Nanobody substitutions against a Flavobacteriia alpha-ketoglutarate decarboxylase

A phenylalanine projects from a strand of the target, alpha-ketoglutarate decarboxylase from Flavobacteriia, and side chains from the first two binding loops (CDR1 and CDR2) of a nanobody gather around it. Every structure and binding effect described here is computed, not measured.

Target sequence: MKKLVLFIFLAFSLTTFSQKTDFWDNVQFGGGFTLGFGNNQTTIGISPSAIYNFDNGFALGAGLGYLYSEINDFSTTAYSTSILSLYQTNFNVQFSGELEYYFAKQQIQGSNSFNSNFPALHLGVAYNQGRFAVGIRYDVLYDDDKSVFASPISPVVRFYF

Starting nanobody: ELQLVESGGGLVQAGGSLTVSCAASGFTIDTNLMGWSRQAPGKERELVAAINDGGETQYADTVKGRFTISRDNAKNTLYLQMNSLKPEDTAMYYCAKFGLTSNGLLFYWGQGTQVTVSG

Predicted starting complex, target first:
Amino acid sequence: MKKLVLFIFLAFSLTTFSQKTDFWDNVQFGGGFTLGFGNNQTTIGISPSAIYNFDNGFALGAGLGYLYSEINDFSTTAYSTSILSLYQTNFNVQFSGELEYYFAKQQIQGSNSFNSNFPALHLGVAYNQGRFAVGIRYDVLYDDDKSVFASPISPVVRFYF
Amino acid sequence: ELQLVESGGGLVQAGGSLTVSCAASGFTIDTNLMGWSRQAPGKERELVAAINDGGETQYADTVKGRFTISRDNAKNTLYLQMNSLKPEDTAMYYCAKFGLTSNGLLFYWGQGTQVTVSG
Repeated sequence: MKKLVLFIFLAFSLTTFSQKTDFWDNVQFGGGFTLGFGNNQTTIGISPSAIYNFDNGFALGAGLGYLYSEINDFSTTAYSTSILSLYQTNFNVQFSGELEYYFAKQQIQGSNSFNSNFPALHLGVAYNQGRFAVGIRYDVLYDDDKSVFASPISPVVRFYF
Repeated sequence: ELQLVESGGGLVQAGGSLTVSCAASGFTIDTNLMGWSRQAPGKERELVAAINDGGETQYADTVKGRFTISRDNAKNTLYLQMNSLKPEDTAMYYCAKFGLTSNGLLFYWGQGTQVTVSG
């Protein structure tokens, strides 16, 4: 009897929580996926996020990220926090700004790791079709010689429910 | 434009010492992760030492205790002091700059300087 009453109370609480959301009606969950390839390197990244949509095409959100990259015997594992801003035009173009802060561990194989923290700021443009945005973004804070890096531009795929 | 120019290589007797240098231009080394790699004939490139923007250092087990990485920020120059050299240390030594982007690690190196250890 007591366990049945407790279960009913917990179920009722869950339904009540799920119904209270003028705010949550404007929230979309989703994220992005990153693959990077270069000279003898592989990078995999995943970044779940949530965005709040305003009624003027603007959205503001926050996300978490995980990045793994390896070249030769040198590897990096990084976690990130991010704030993102999106602007959806009426002609299927989406602009983005992403401010990220990475907490990375980097190591030579068989040695202790460095801790390395750094910011990134991506500006981007994408074509939006339904739940997907596919485009490019540019890392404004990564100022390096173009002769080594073909482009600071990377593909971006975003998906929101 | 980014450039890394290694120098100071040469022939040295086993047990001897040698310092190689890397003059950097187009960026400042004190705000970057920098390192030294080496490649012996017929072997894969090996990262032997690294120094981060905070001055923390890492070494491969094969060189730990014998090699010291350092930098002179005023000269924008990276150094590798190599002591107790062995014939196995014979290689082309490359200065490296590391970058991290959403596309992964980006890795730039110079043309290298040859270190040959006889004995």

Numbering is sequential along each chain and follows no antibody scheme. That phenylalanine is target F114. Nearby, target F74 meets binder L33, L47, F98 and L105, while CDR3 also reaches the target loop around V148. All substitutions are in the binder. Each mutant is built on and compared with the reference, the best design so far.

Problem 1. G54 in CDR2 has no consistent contact with the target. What does G54K do?

Solution. It is predicted to be beneficial and becomes the reference. K54 hydrogen-bonds to the backbone of target N115, and binder K97 now rests against target V148. Lysine probably supplies a donor with a reach that glycine lacks.

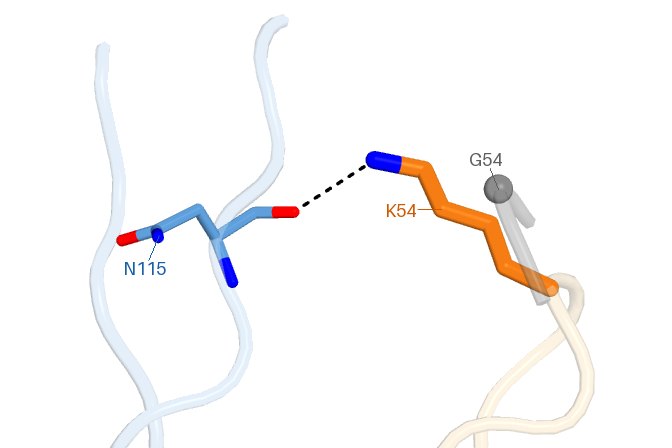
G54K beside target N115, with the old residue in gray, the new in orange and the target in blue. Dashes in these pictures mark polar contacts in a single prediction; the text counts only contacts that most of the models share.

Problem 2. Q58 in CDR2 hydrogen-bonds to the backbone of target Q106, I108 and N112, while L100 in CDR3 lies against target T76 and F118. How does Q58A+L100F fare?

Solution. It underperforms in silico and is dropped. F100 adds contacts with target L67, A78 and A104, but A58 retains only target F114. The lost hydrogen bonds plausibly outweigh the extra packing, although the two effects are not separated.

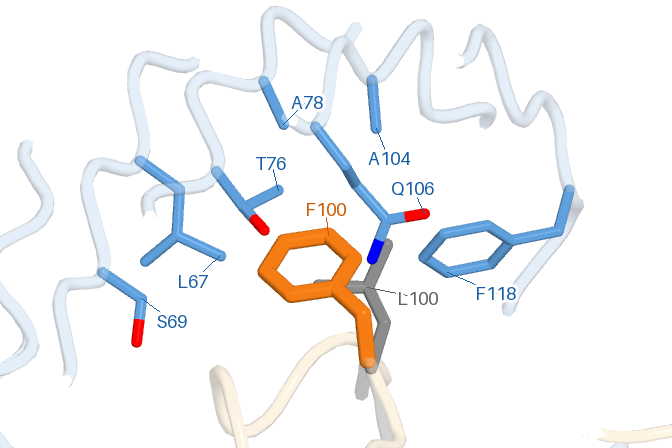
L100F among target L67, T76, A78, A104 and F118.

Problem 3. K97 in CDR3 forms a salt bridge with target D144 in the starting design, but in the reference it contacts only target V148. What follows from K97N?

Solution. The mutant is predicted to bind better and takes over as the reference. Binder N97 and F27 both meet target F149, while binder L106 leaves it. A short, neutral side chain may suit this hydrophobic stretch better than a long, charged one.

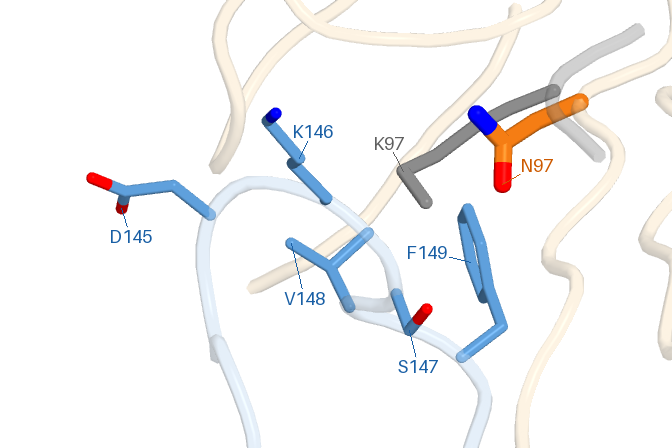
K97N next to target residues D145 to F149.

Problem 4. T57 in CDR2 grazes target F114, and N103 in CDR3 hydrogen-bonds to target S154. What is the effect of T57M+N103H?

Solution. It is predicted to be neutral, so the reference stands. M57 remains peripheral. H103 lies against target S154 and bonds to the backbone of target S151, and the backbone of binder S102 bonds to target Y102. One polar arrangement seems to replace another of similar value.

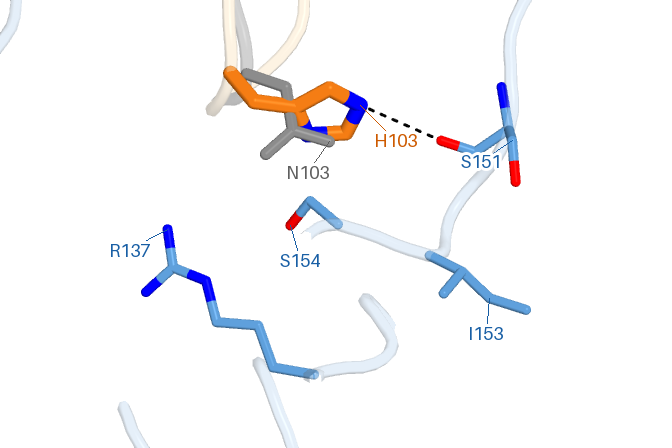
N103H with target R137, S151, I153 and S154.

Problem 5. In CDR3, T101 only brushes the target, whereas L105 contacts target F74 and makes backbone hydrogen bonds to target Q41 and S69. What happens with T101G+L105H?

Solution. Predicted binding is far worse, and the pair is discarded. The mutant cannot be placed reliably, so its contacts are unknown. A polar histidine may fit poorly beside target F74, or glycine may loosen the loop.

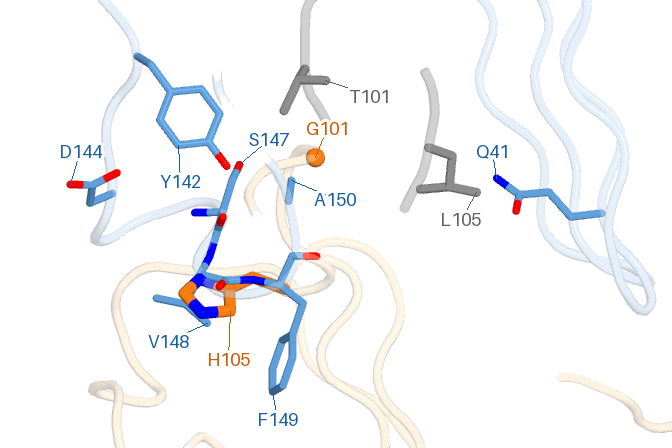
T101G+L105H laid onto the reference pose, with target Q41, Y142, D144 and S147 to A150.

Problem 6. D30 in CDR1 makes no lasting target contact. Does D30S matter?

Solution. It is predicted to be neutral and is not kept. Serine also fails to engage the target, suggesting that the charge here counts for little.

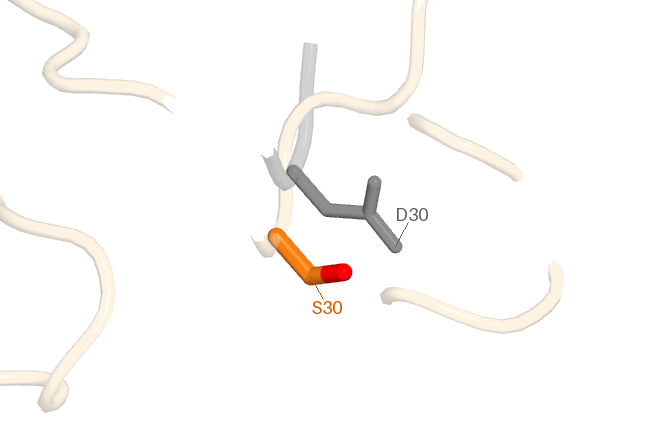
D30S, with no target residue near enough to draw.

Problem 7. In CDR3, F98 sits against target F74, and G99 skims target K146 and S147. How does F98I+G99T compare?

Solution. It outperforms the reference in silico by a wide margin and replaces it. I98 keeps the contact with target F74, and T99 settles against target S147. Binder L105 gains target S69 and E70, and binder E44 gains target N40. The beta-branched residues may stiffen CDR3 in a fitting shape, but neither can be credited alone.

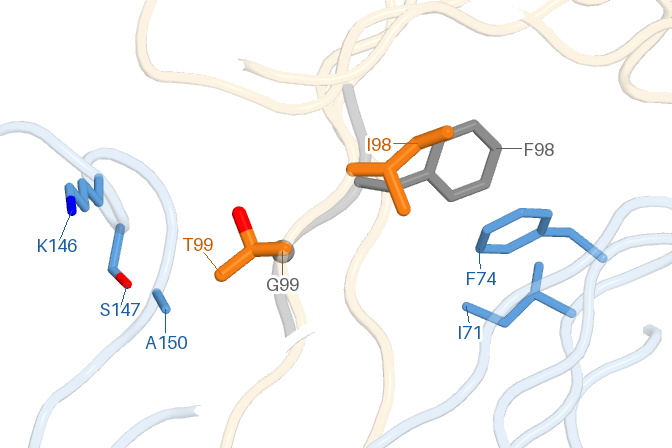
F98I+G99T with target I71, F74, K146, S147 and A150.

Problem 8. Q58 now bonds to target S111 as well as the nearby target backbone, and S102 in CDR3 touches target Y102. What does Q58A+S102G do?

Solution. It is predicted to diminish binding sharply and is rejected. A58 again retains only target F114, and G102 makes just glancing contacts. Binder T57 gains a backbone bond to target N112, but binder N32 loses its bond to target D145. Both mutants containing Q58A suffer, which points toward the glutamine without isolating it.

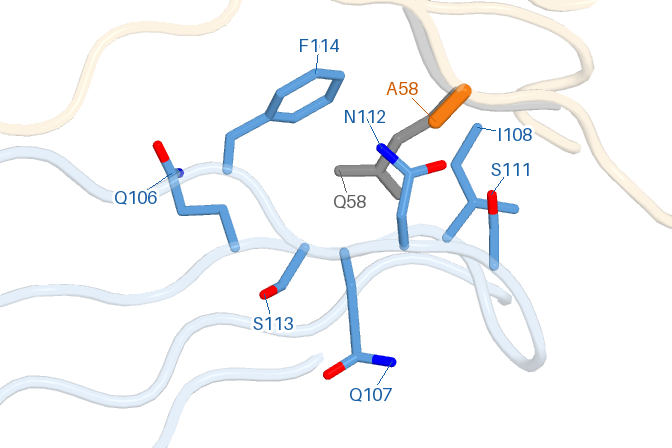
Q58A beside target Q106 to I108 and S111 to F114.

Problem 9. L106 in CDR3 rests on target A150. What comes of L106F?

Solution. Predicted binding is about the same, and leucine stays. The ring meets the same alanine and finds no new partner, which may explain the tie.

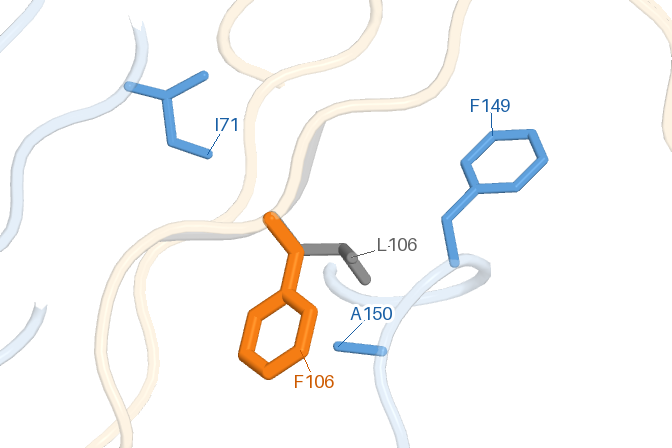
L106F with target I71, F149 and A150.

Problem 10. F27 in CDR1 lies against target V148 and F149, while T101 lightly touches target L67 and A150. How does F27W+T101F perform?

Solution. It is predicted to be deleterious and is set aside. F101 reaches target A150 and S151, and binder L100 picks up target V148 and F149. However, W27 and binder L2 lose that hydrophobic pair, and binder N32 loses its hydrogen bond. The added bulk appears to rearrange the grip on this loop unfavorably.

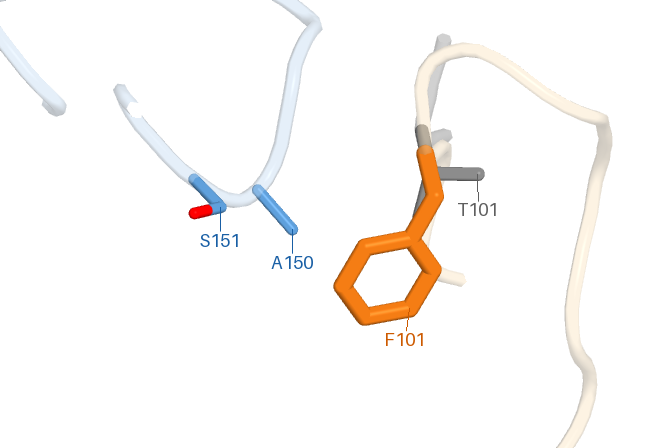
T101F near target A150 and S151, with the reference binder laid onto the mutant's pose.

Problem 11. I51 in CDR2 grazes target F114. L105 nestles among target S69 to I71 and F74 to T76, its backbone bonded to target Q41 and S69. What does I51R+L105F give?

Solution. It underperforms severely in silico, leaving the reference in place. R51 stays marginal. F105 keeps its neighbors but loses the bond to target S69, and binder F27 leaves target V148 and F149. The ring may displace CDR3, or arginine may disturb a position that usually faces the nanobody core.

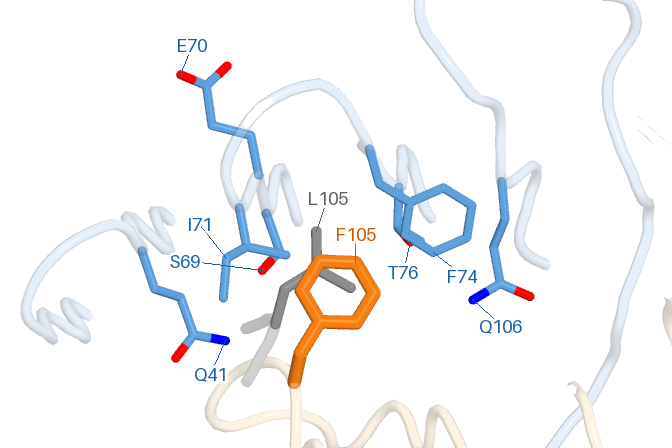
L105F among target Q41, S69, E70, I71, F74 and T76.

Problem 12. Q58 bonds to target S111 and to the backbone of target Q106, I108 and N112. What does Q58T do on its own?

Solution. The mutant is predicted to bind worse, so glutamine stays. T58 still touches target I108 and F114 and bonds to target N112, but the bonds to target Q106, I108 and S111 disappear. Threonine is probably too short to span these partners.

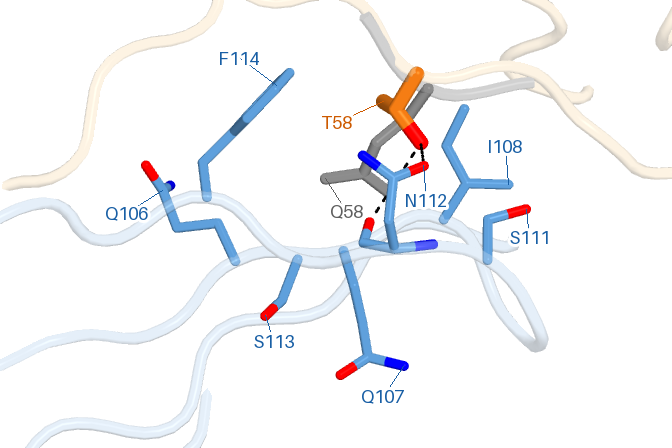
Q58T with target Q106, I108, S111, N112 and F114.

Problem 13. N97 contacts target F149. With I98 and T99 now beside it, what does the reversal N97K do?

Solution. It is predicted to be strongly deleterious, and asparagine is retained. Lysine finds no stable partner, binder L2 loses target V148 and F149, and binder F27 loses target V148. As in Problem 3, a long, charged residue here seems to interfere with the surrounding hydrophobic packing.

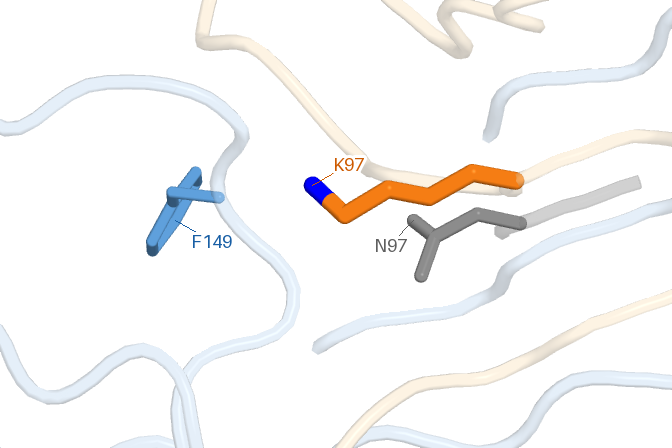
N97K beside target F149.

Problem 14. N32 in CDR1 bonds to the backbone of target D145, and S102 touches target Y102. Where does N32Y+S102D rank?

Solution. It is predicted to be neutral and is not adopted. Y32 bonds to the backbone of target K146 and meets target V148 and F149. D102 forms a salt bridge with target R137 and bonds to target H122 and S154. Meanwhile, binder L100 loses target F118, and binder N103 loses its bond to target S154. These losses, with the cost of stripping water from charges, may cancel the gains.

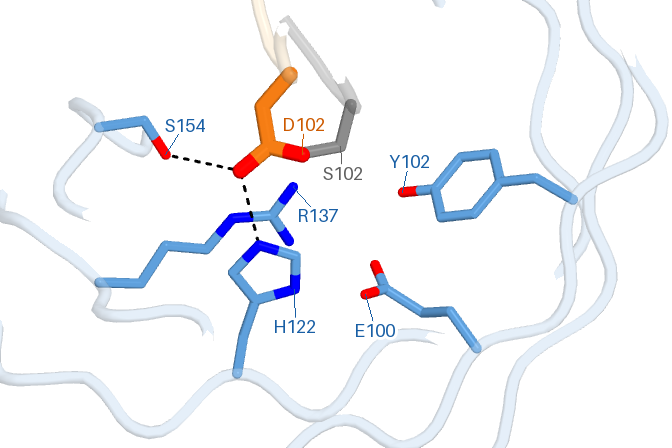
S102D among target E100, Y102, H122, R137 and S154.

Problem 15. N32 holds the backbone of target D145, and I51 only skims target F114. What about N32R+I51D?

Solution. The pair is predicted to diminish binding and is dropped. R32 merely brushes target D144 to K146, forming no salt bridge, and D51 stays peripheral. Binder Q58 loses its bond to target S111, and binder T99 leaves target S147. Either the lost bond at position 32 or an inward-facing charge at 51 could be responsible.

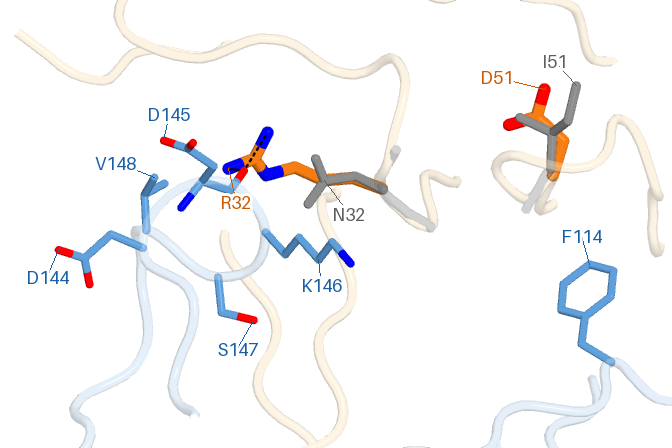
N32R+I51D with target F114 and D144 to V148.

Problem 16. N52 in CDR2 lies against target F114, and G104 in CDR3 lightly touches target T43, L67 and S69. What results from N52L+G104Y?

Solution. The mutant is predicted to bind far worse and is discarded. No dependable pose emerges, so contacts cannot explain the result. One possibility is that position 104 needs glycine's small size or backbone freedom, though N52L may contribute.

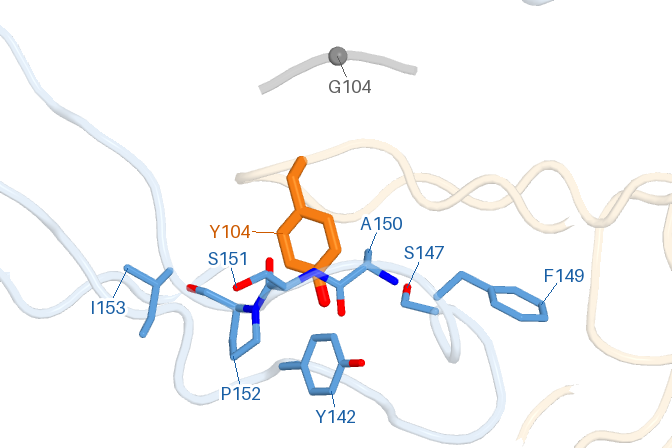
G104Y laid onto the reference pose, with target Y142, S147 and F149 to I153.

Problem 17. Besides its hydrogen bonds, Q58 has close contacts that include target I108 and F114. How does Q58W fare?

Solution. It underperforms heavily in silico and is not kept. Tryptophan touches target I108, Q109, N112 and F114 and bonds to target S111, but makes none of the bonds to the target backbone. Binder L2, F27 and N32 also lose contacts. Bulk apparently cannot replace an amide that both donates and accepts hydrogen bonds.

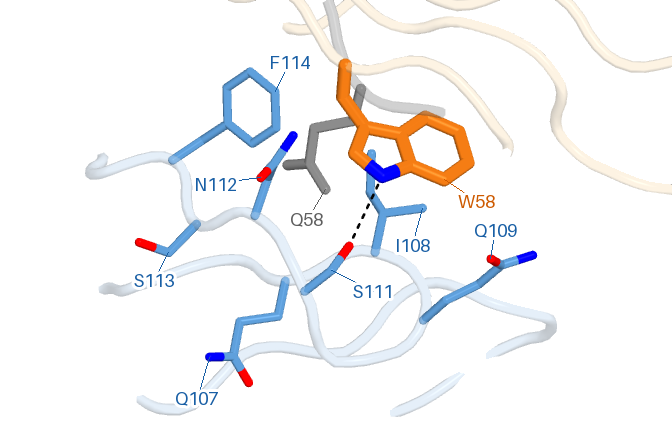
Q58W with target Q107 to Q109 and S111 to F114.

The best design is the mutant from Problem 7, carrying G54K+K97N+F98I+G99T. It is predicted to bind far better than the start, and its interface is modelled with confidence.

Final nanobody: ELQLVESGGGLVQAGGSLTVSCAASGFTIDTNLMGWSRQAPGKERELVAAINDKGETQYADTVKGRFTISRDNAKNTLYLQMNSLKPEDTAMYYCANITLTSNGLLFYWGQGTQVTVSG

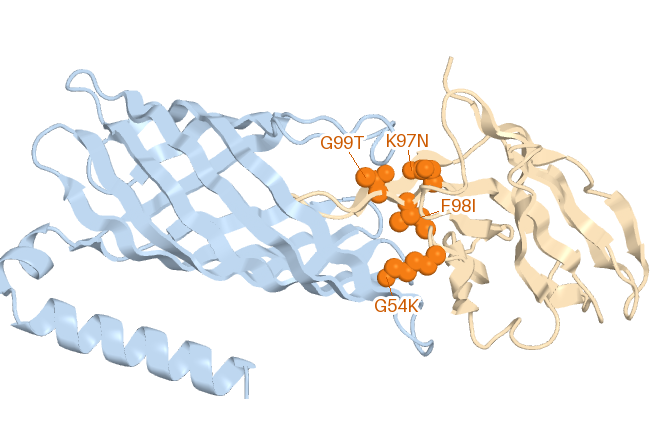
The final complex, with the target in pale blue, the binder in pale orange and the substituted side chains as orange spheres.

The predictions favor a binder that covers the target's hydrophobic side chains and hydrogen-bonds to the backbone beside them. Around target F114, that means packing from binder L33, A50, N52 and E56, a long donor such as lysine at 54, and glutamine at 58, where every tested replacement ranks lower. Around target F74, it means hydrophobic residues at binder positions 33, 47, 98, 105 and 107, with I98 and T99 favored as a pair and the L105 backbone bonded to target Q41 and S69. Target V148 and F149 are best served by binder L2 and F27, supported by a short, neutral asparagine at 97.

The predictions disfavor lysine at binder position 97 and either a shorter or a bulkier residue at 58. With less certainty, because the evidence comes from paired substitutions, they also discourage charge at 51 and large or ring-bearing replacements at 27, 104 and 105. The tested changes at 30, 57, 103 and 106 are tolerated without predicted gain, and new contacts offer little when they displace useful ones.